A lone tryptophan, set in a loop beside a stretch of largely nonpolar helices, stands out in this binding site on a Pentapetalae 3-hydroxyisobutyryl-CoA hydrolase. The structures and binding effects described here are all computed, and none is measured.

Target sequence: MKIVLLAALKKTVSICRLDVIDKCFSRRTVEEIISALEREAIQEPDEWISATLRALKKASPASLKISLRSIREGRFQEVGECLIREYRMVCHVLKGELSKDLVEGCRAVVIDKDRKPKWKPRRLEQVTDNMVDQYFKRMDEEELRDGRI

Starting minibinder, 67 residues: QSESEIEFLKEFLRKAFEAFKSGNIDFEKFVEPYLILASLILSFLSPDEELAKKALEEAKKFLKELN

This is the structural model for those sequences.
Amino acid sequence: MKIVLLAALKKTVSICRLDVIDKCFSRRTVEEIISALEREAIQEPDEWISATLRALKKASPASLKISLRSIREGRFQEVGECLIREYRMVCHVLKGELSKDLVEGCRAVVIDKDRKPKWKPRRLEQVTDNMVDQYFKRMDEEELRDGRI
Amino acid sequence: QSESEIEFLKEFLRKAFEAFKSGNIDFEKFVEPYLILASLILSFLSPDEELAKKALEEAKKFLKELN
Repeated sequence: MKIVLLAALKKTVSICRLDVIDKCFSRRTVEEIISALEREAIQEPDEWISATLRALKKASPASLKISLRSIREGRFQEVGECLIREYRMVCHVLKGELSKDLVEGCRAVVIDKDRKPKWKPRRLEQVTDNMVDQYFKRMDEEELRDGRI
Repeated sequence: QSESEIEFLKEFLRKAFEAFKSGNIDFEKFVEPYLILASLILSFLSPDEELAKKALEEAKKFLKELN
């Protein structure tokens, strides 16, 4: 959710970096955010920018896009509405029918510990708006009760 | 096997939600288990080993406190 983007920002925050953050993270898509950060890294090399780019490029491409969508939709919502949207999104992630990236990430981090997750899709460009939309659909109540998450 | 860890996450979510519905956890305390779950999910998708360790510790602590 917002967590992947927040983790990328967690490393350090300073007043001069706020200008870079506003400039790059105000872009509409994940691809544009990365492109803006890459241009900034060339113009004004900075370890924070480099670390942020590495984190974004390591993360599951689908997870980046669903996180950005969730953040953008939450801007104009009350807490209760945000929690319902987040719960719905988390259920779809745990259910694993839309993507196996959670299972693969768990394998790479906790099980095999090879730190080389094989994301599917592998590239941001392969993650379509329709794929992202699926993570925000209402869940069937019977499906949730039966533990099919 | 990573599938057993995912089943742990699902069961964790179910237990937290049922405790909330039954009145054992008020709305404010439901936020804590949600944040723990979100941290676990993030740790796998980033990926981030140190976050995974910390989030798993918090999840175990939370389940212990439910009893």

That tryptophan is the target's Trp119, which the binder's Leu45 touches at the outset. The binder rests mainly on its first two helices, and every edit below is to the binder.

## Variant 1: positions 9, 34 and 42

With tyrosine in place of Leu9, phenylalanine in place of Tyr34 and phenylalanine in place of Leu42, predicted affinity declines. Originally, Leu9 touches the target's Leu94, Tyr34 hydrogen-bonds to its Glu86, and Leu42 has no steady partner. The variant cannot be placed reliably, so contacts offer no explanation.

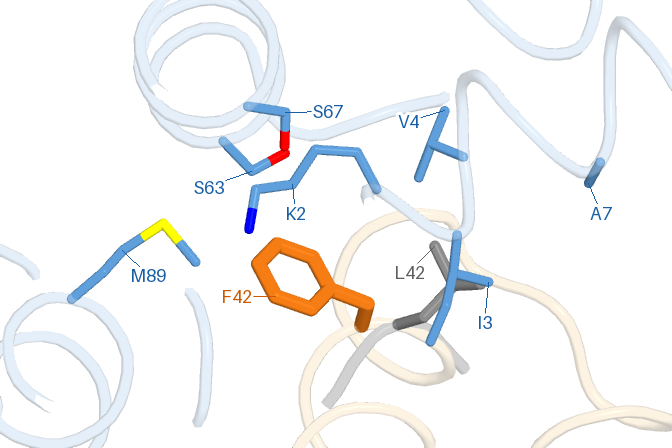
Phenylalanine in place of Leu42 near the target's Val4, Ser63 and Met89, with the old side chain gray, the new one orange and target residues blue. Here and below, any dashes link polar atoms that lie close in one sampled model; only those that persist from model to model count as bonds in the text.

## Variant 2: positions 10, 34 and 49

Given isoleucine in place of Lys10, asparagine in place of Tyr34 and aspartate in place of Glu49, the binder is predicted to bind less strongly. Its position is uncertain. The shorter aspartate might strain Glu49's salt bridge to the target's Arg115, but any of the edits could be responsible.

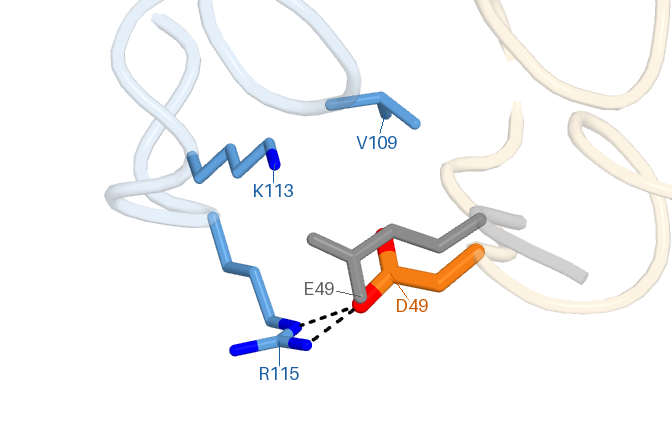
Aspartate in place of Glu49, with the target's Val109, Lys113 and Arg115.

## Variant 3: positions 10 and 49

The predicted effect of leucine in place of Lys10 and serine in place of Glu49 is detrimental. No dependable pose emerges. Leucine cannot repeat Lys10's side-chain hydrogen bonding near the backbone of the target's Ile149, and serine has no charge to offer its Arg115.

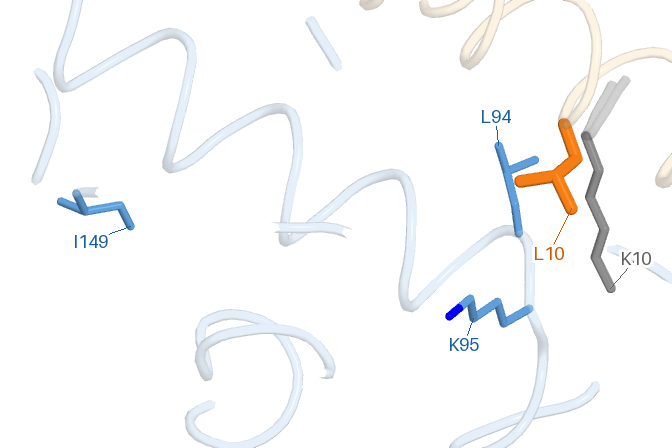
Leucine in place of Lys10, with the target's Leu94, Lys95 and Ile149.

## Variant 4: positions 41, 42 and 44

For alanine in place of Ile41, phenylalanine in place of Leu42 and leucine in place of Phe44, computed affinity falls. Ile41 normally meets the target's Val90, Leu94 and Leu102, while Phe44 covers its Leu102, Gly105, Cys106 and Val110. Smaller side chains may leave this surface underfilled, though the new arrangement is unresolved.

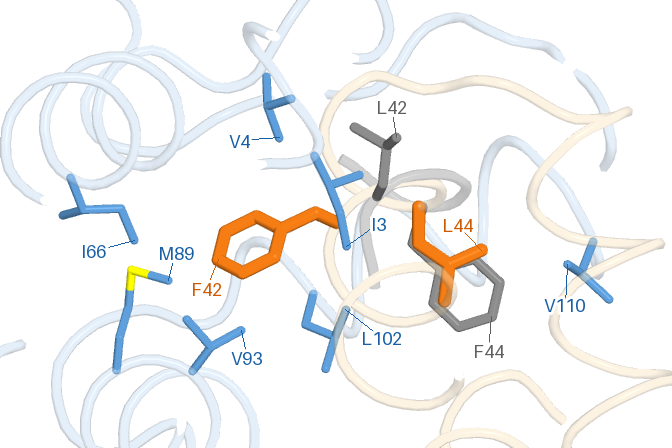
Leucine in place of Phe44 and phenylalanine in place of Leu42, with the target's Ile66, Met89, Leu102 and Val110.

## Variant 5: positions 38, 44 and 45

With arginine in place of Ala38, leucine in place of Phe44 and lysine in place of Leu45, predicted binding is far weaker. Ala38 has no regular contact, but Leu45 nestles among the target's Ser60, Ser63, Asp101, Leu102 and Trp119. Burying a charge there could be costly, although no trustworthy pose confirms it.

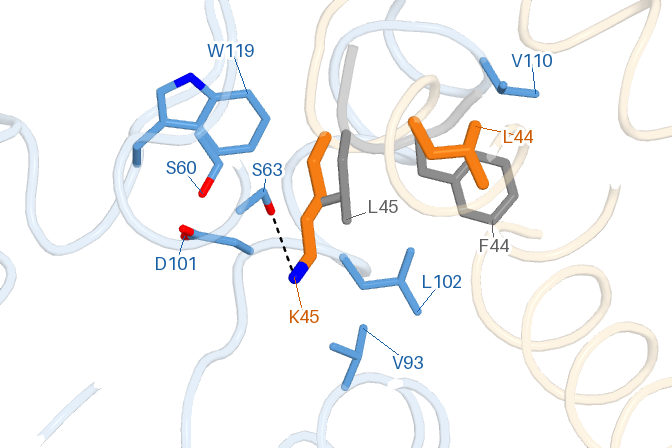
Lysine in place of Leu45 and leucine in place of Phe44, with the target's Ser60, Leu102 and Trp119.

## Variant 6: positions 42 and 44

Phenylalanine in place of Leu42 and valine in place of Phe44 have a detrimental predicted effect. Phe42 finds the target's Val4, but Val44 keeps only its Gly105 and Cys106, dropping Leu102 and Val110. Valine is probably too short to span the patch.

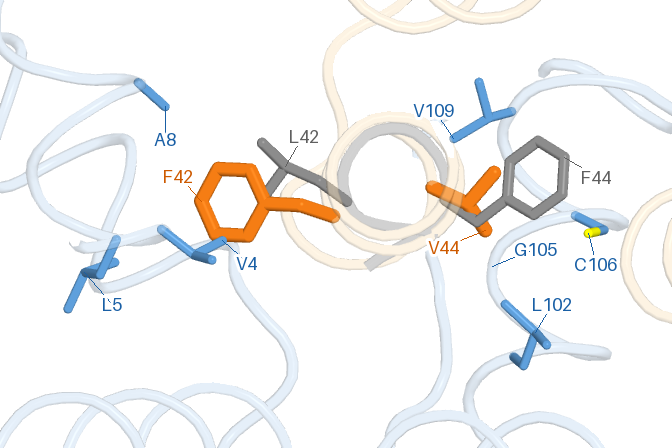
Valine in place of Phe44 and phenylalanine in place of Leu42, with the target's Val4, Gly105 and Cys106.

## Variant 7: positions 10 and 45

For phenylalanine in place of Lys10 and serine in place of Leu45, modelled affinity drops sharply. The docking is too uncertain to read. Serine offers little to the target's Leu102, and phenylalanine lacks lysine's hydrogen-bonding tip, so both edits may contribute.

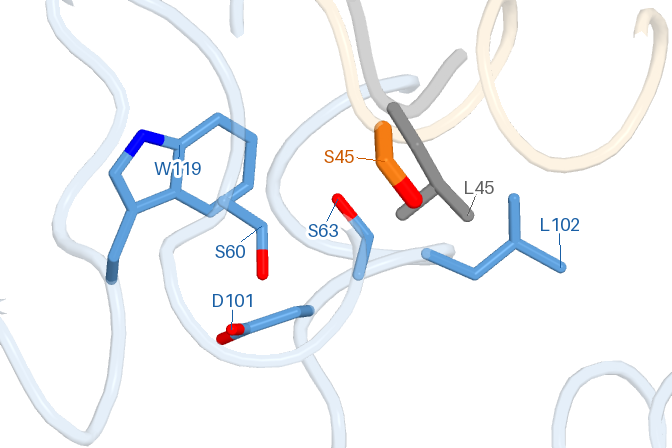
Serine in place of Leu45, with the target's Ser60, Leu102 and Trp119.

## Variant 8: positions 5 and 34

With isoleucine in place of Glu5 and phenylalanine in place of Tyr34, the binder is predicted to bind more strongly. Glu5 touches only the target's Cys106, whereas Ile5 adds Val110 and Ile111. Phe34 gives up the hydrogen bond to the target's Glu86 but extends onto Tyr87 and Val90. Wider nonpolar coverage seems to outweigh the lost bond. This becomes the running best.

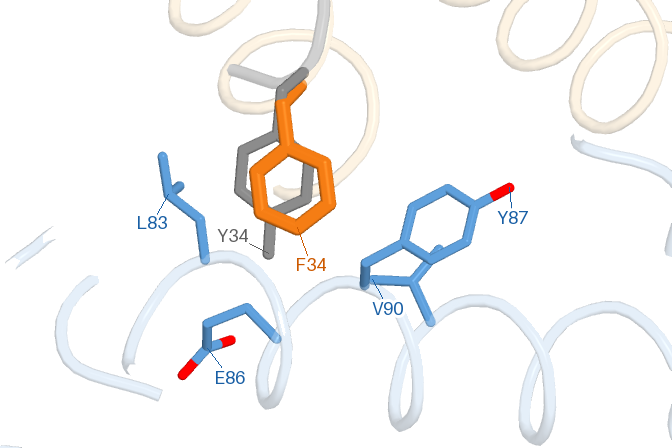
Phenylalanine in place of Tyr34, with the target's Glu86, Tyr87 and Val90.

## Variant 9: positions 34 and 41

The expected effect of tyrosine in place of Phe34 and methionine in place of Ile41 is unfavorable. Tyr34 regains its bond to the target's Glu86 but leaves Tyr87, and Met41 trades the target's Leu94 for Val93. Restoring the hydrogen bond apparently does not make up for the altered packing.

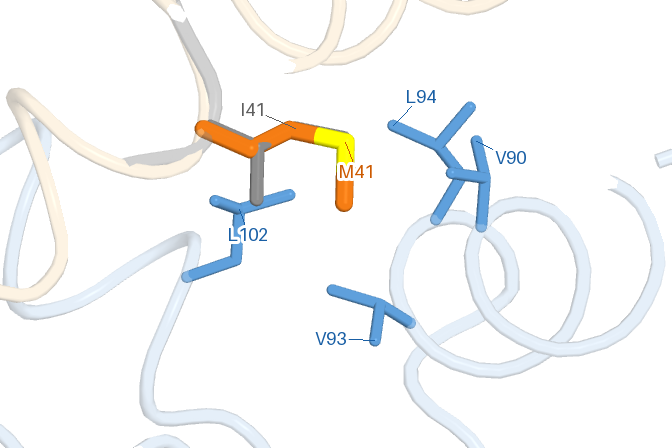
Methionine in place of Ile41, with the target's Val90, Val93 and Leu94.

## Variant 10: positions 34 and 47

For tyrosine in place of Phe34 and tyrosine in place of Pro47, predicted affinity declines. Tyr47, in the binder's loop, adds the target's Ala108, Arg115 and Pro117 to proline's partners, Lys58 and Val109. However, Tyr34 now only grazes the target's Glu86, Tyr87 and Val90, which may cost more than the loop gains.

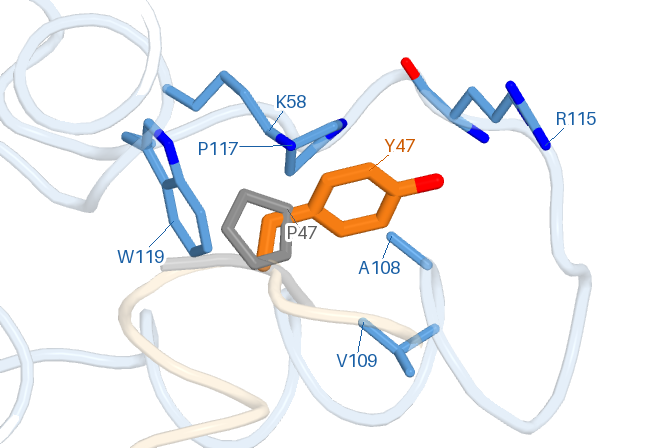
Tyrosine in place of Pro47, with the target's Lys58, Arg115 and Pro117.

## Variant 11: positions 17 and 47

With leucine in place of Phe17 and valine in place of Pro47, modelled binding strengthens. Leu17 settles against the target's Tyr87, where Phe17 merely brushes its Leu144. Val47 adds the target's Arg115, Pro117 and Trp119 and forms a backbone hydrogen bond to Lys58, plausibly because valine has the amide hydrogen that proline lacks. The binder's Leu45 leaves Trp119, and its Ser46 loses a backbone bond to the target's Ala59. Both edits carry forward.

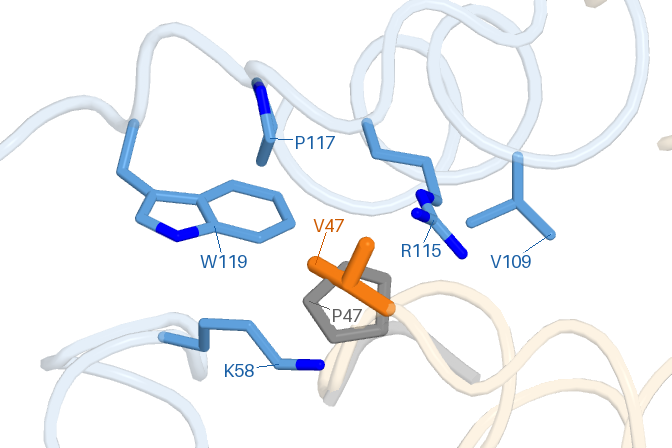
Valine in place of Pro47, with the target's Lys58, Pro117 and Trp119.

## Variant 12: positions 34 and 45

Little effect on affinity is expected from tryptophan in place of Phe34 and threonine in place of Leu45. Trp34 keeps the target's Glu86, Tyr87 and Val90 but loses Leu83. Thr45 retains the backbone bond to the target's Ser60 and touches Ser63 and Leu102, perhaps helped by a methyl group that serine lacks. The running best stands.

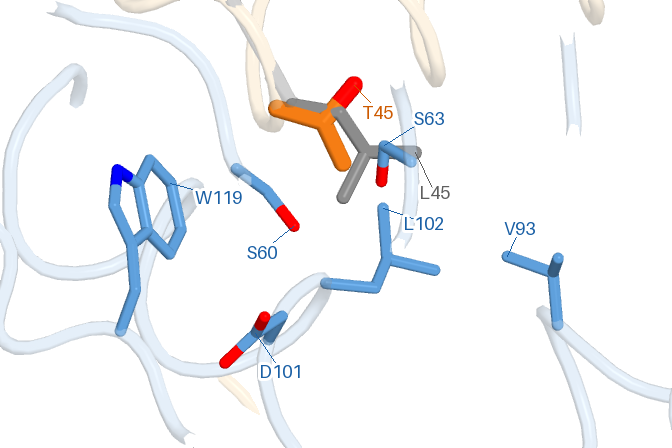
Threonine in place of Leu45, with the target's Ser60, Ser63 and Leu102.

## Variant 13: positions 6 and 44

For leucine in place of Ile6 and tyrosine in place of Phe44, computed affinity holds steady. Position 6 shifts from the target's Leu102 to Leu94, while Tyr44 keeps all of phenylalanine's partners, suggesting that the ring is what matters. Neither edit is kept.

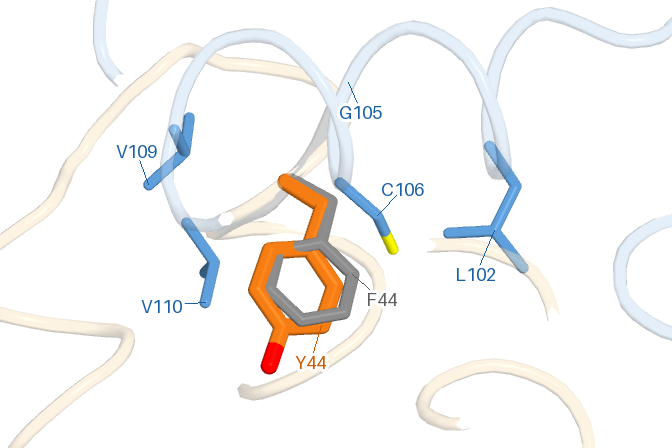
Tyrosine in place of Phe44, with the target's Leu102, Gly105 and Val110.

## Variant 14: positions 27 and 44

With lysine in place of Phe27 and lysine in place of Phe44, predicted binding is much weaker than the running best's. No convincing pose is found. Charges replace rings that rest on the target's Leu83 and around its Gly105, probably a poor match for such nonpolar surfaces.

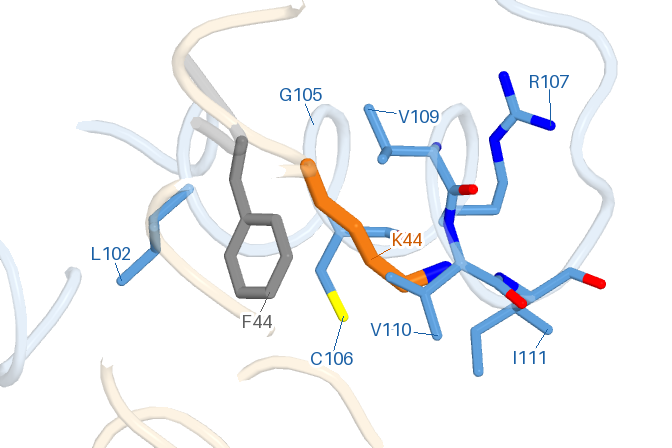
Lysine in place of Phe44, laid onto the earlier design's pose, with the target's Leu102, Gly105 and Val110.

## Variant 15: positions 13 and 37

The predicted effect of isoleucine in place of Leu13 and methionine in place of Leu37 is detrimental. Met37 keeps the target's Val90 and adds Leu94, but Ile13 loses its Ile149, and the binder's Leu17 slips off the target's Tyr87. All these side chains are hydrophobic, so shape is the likelier cause.

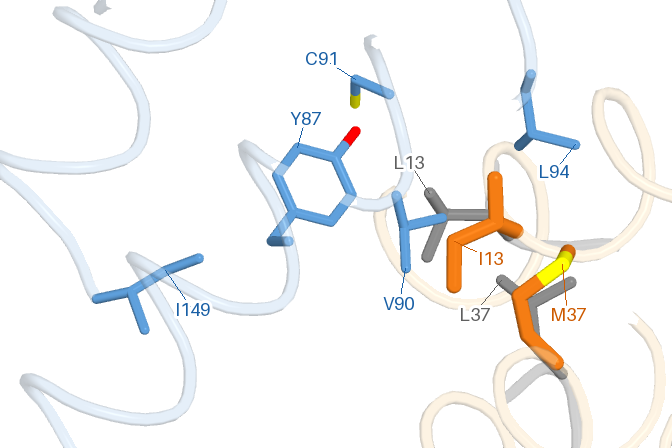
Isoleucine in place of Leu13 and methionine in place of Leu37, with the target's Tyr87, Leu94 and Ile149.

## Variant 16: positions 2, 38 and 42

For alanine in place of Ser2, lysine in place of Ala38 and phenylalanine in place of Leu42, predicted affinity improves. Ala2 still touches the target's Val103 but gives up serine's hydrogen bonds to the backbone of Val103 and Arg107. Two previously idle positions join in: Lys38 forms a salt bridge with the target's Glu86, and Phe42 lies against its Ser63, Ile66 and Met89. Phe42 also appears in variants predicted to be weaker, so its value may depend on the accompanying edits. This set is kept.

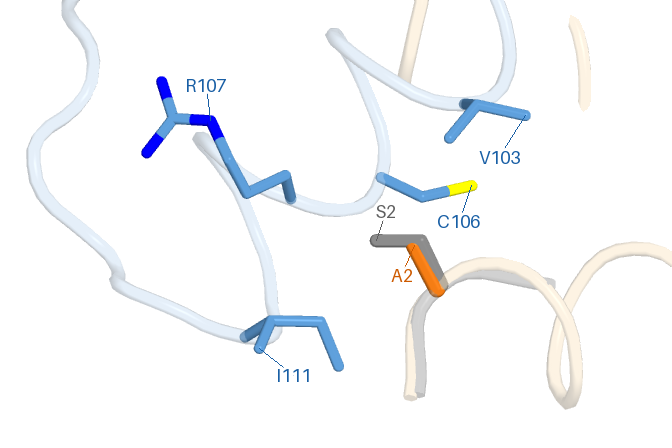
Alanine in place of Ser2, with the target's Val103, Cys106 and Arg107.

## What this target wants

Variant 16, which inherits the edits of variants 8 and 11, is the overall best. It has a confidently modelled interface and is predicted to bind far better than the start.

Final sequence: QAESIIEFLKEFLRKALEAFKSGNIDFEKFVEPFLILKSLIFSFLSVDEELAKKALEEAKKFLKELN

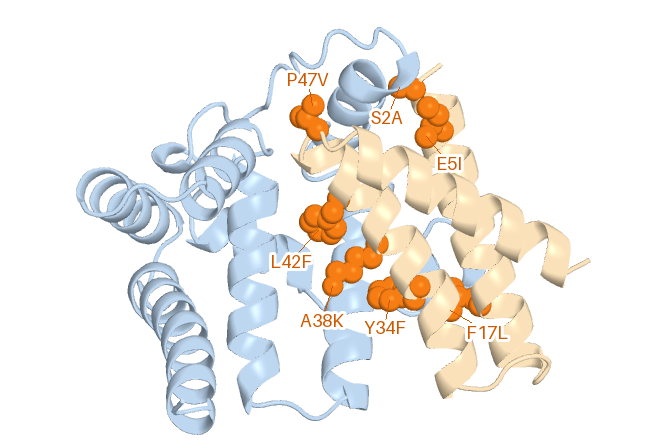
The final complex, with the target pale blue, the binder pale orange and side chains that differ from the start as orange spheres.

No edit is tested alone, so these preferences are inferences. The predictions favor a broad nonpolar face on the binder: an aromatic ring at 44 over the target's Gly105, phenylalanine or tryptophan at 34 against its Tyr87 and Val90, and phenylalanine at 27 and 42. Aliphatic side chains suit 5, 13, 17, 37 and 41. Leucine suits 45, with threonine apparently tolerated, and valine suits 47 beside the target's Trp119.

The favored charges have specific partners: Lys38 with the target's Glu86, Glu49 with its Arg115, and Lys10 lying along its Leu94 and Ile149. The predictions argue against shrinking 41 or 44, putting lysine at 27, 44 or 45, using serine at 45, or returning to tyrosine at 34 for the sake of its hydrogen bond.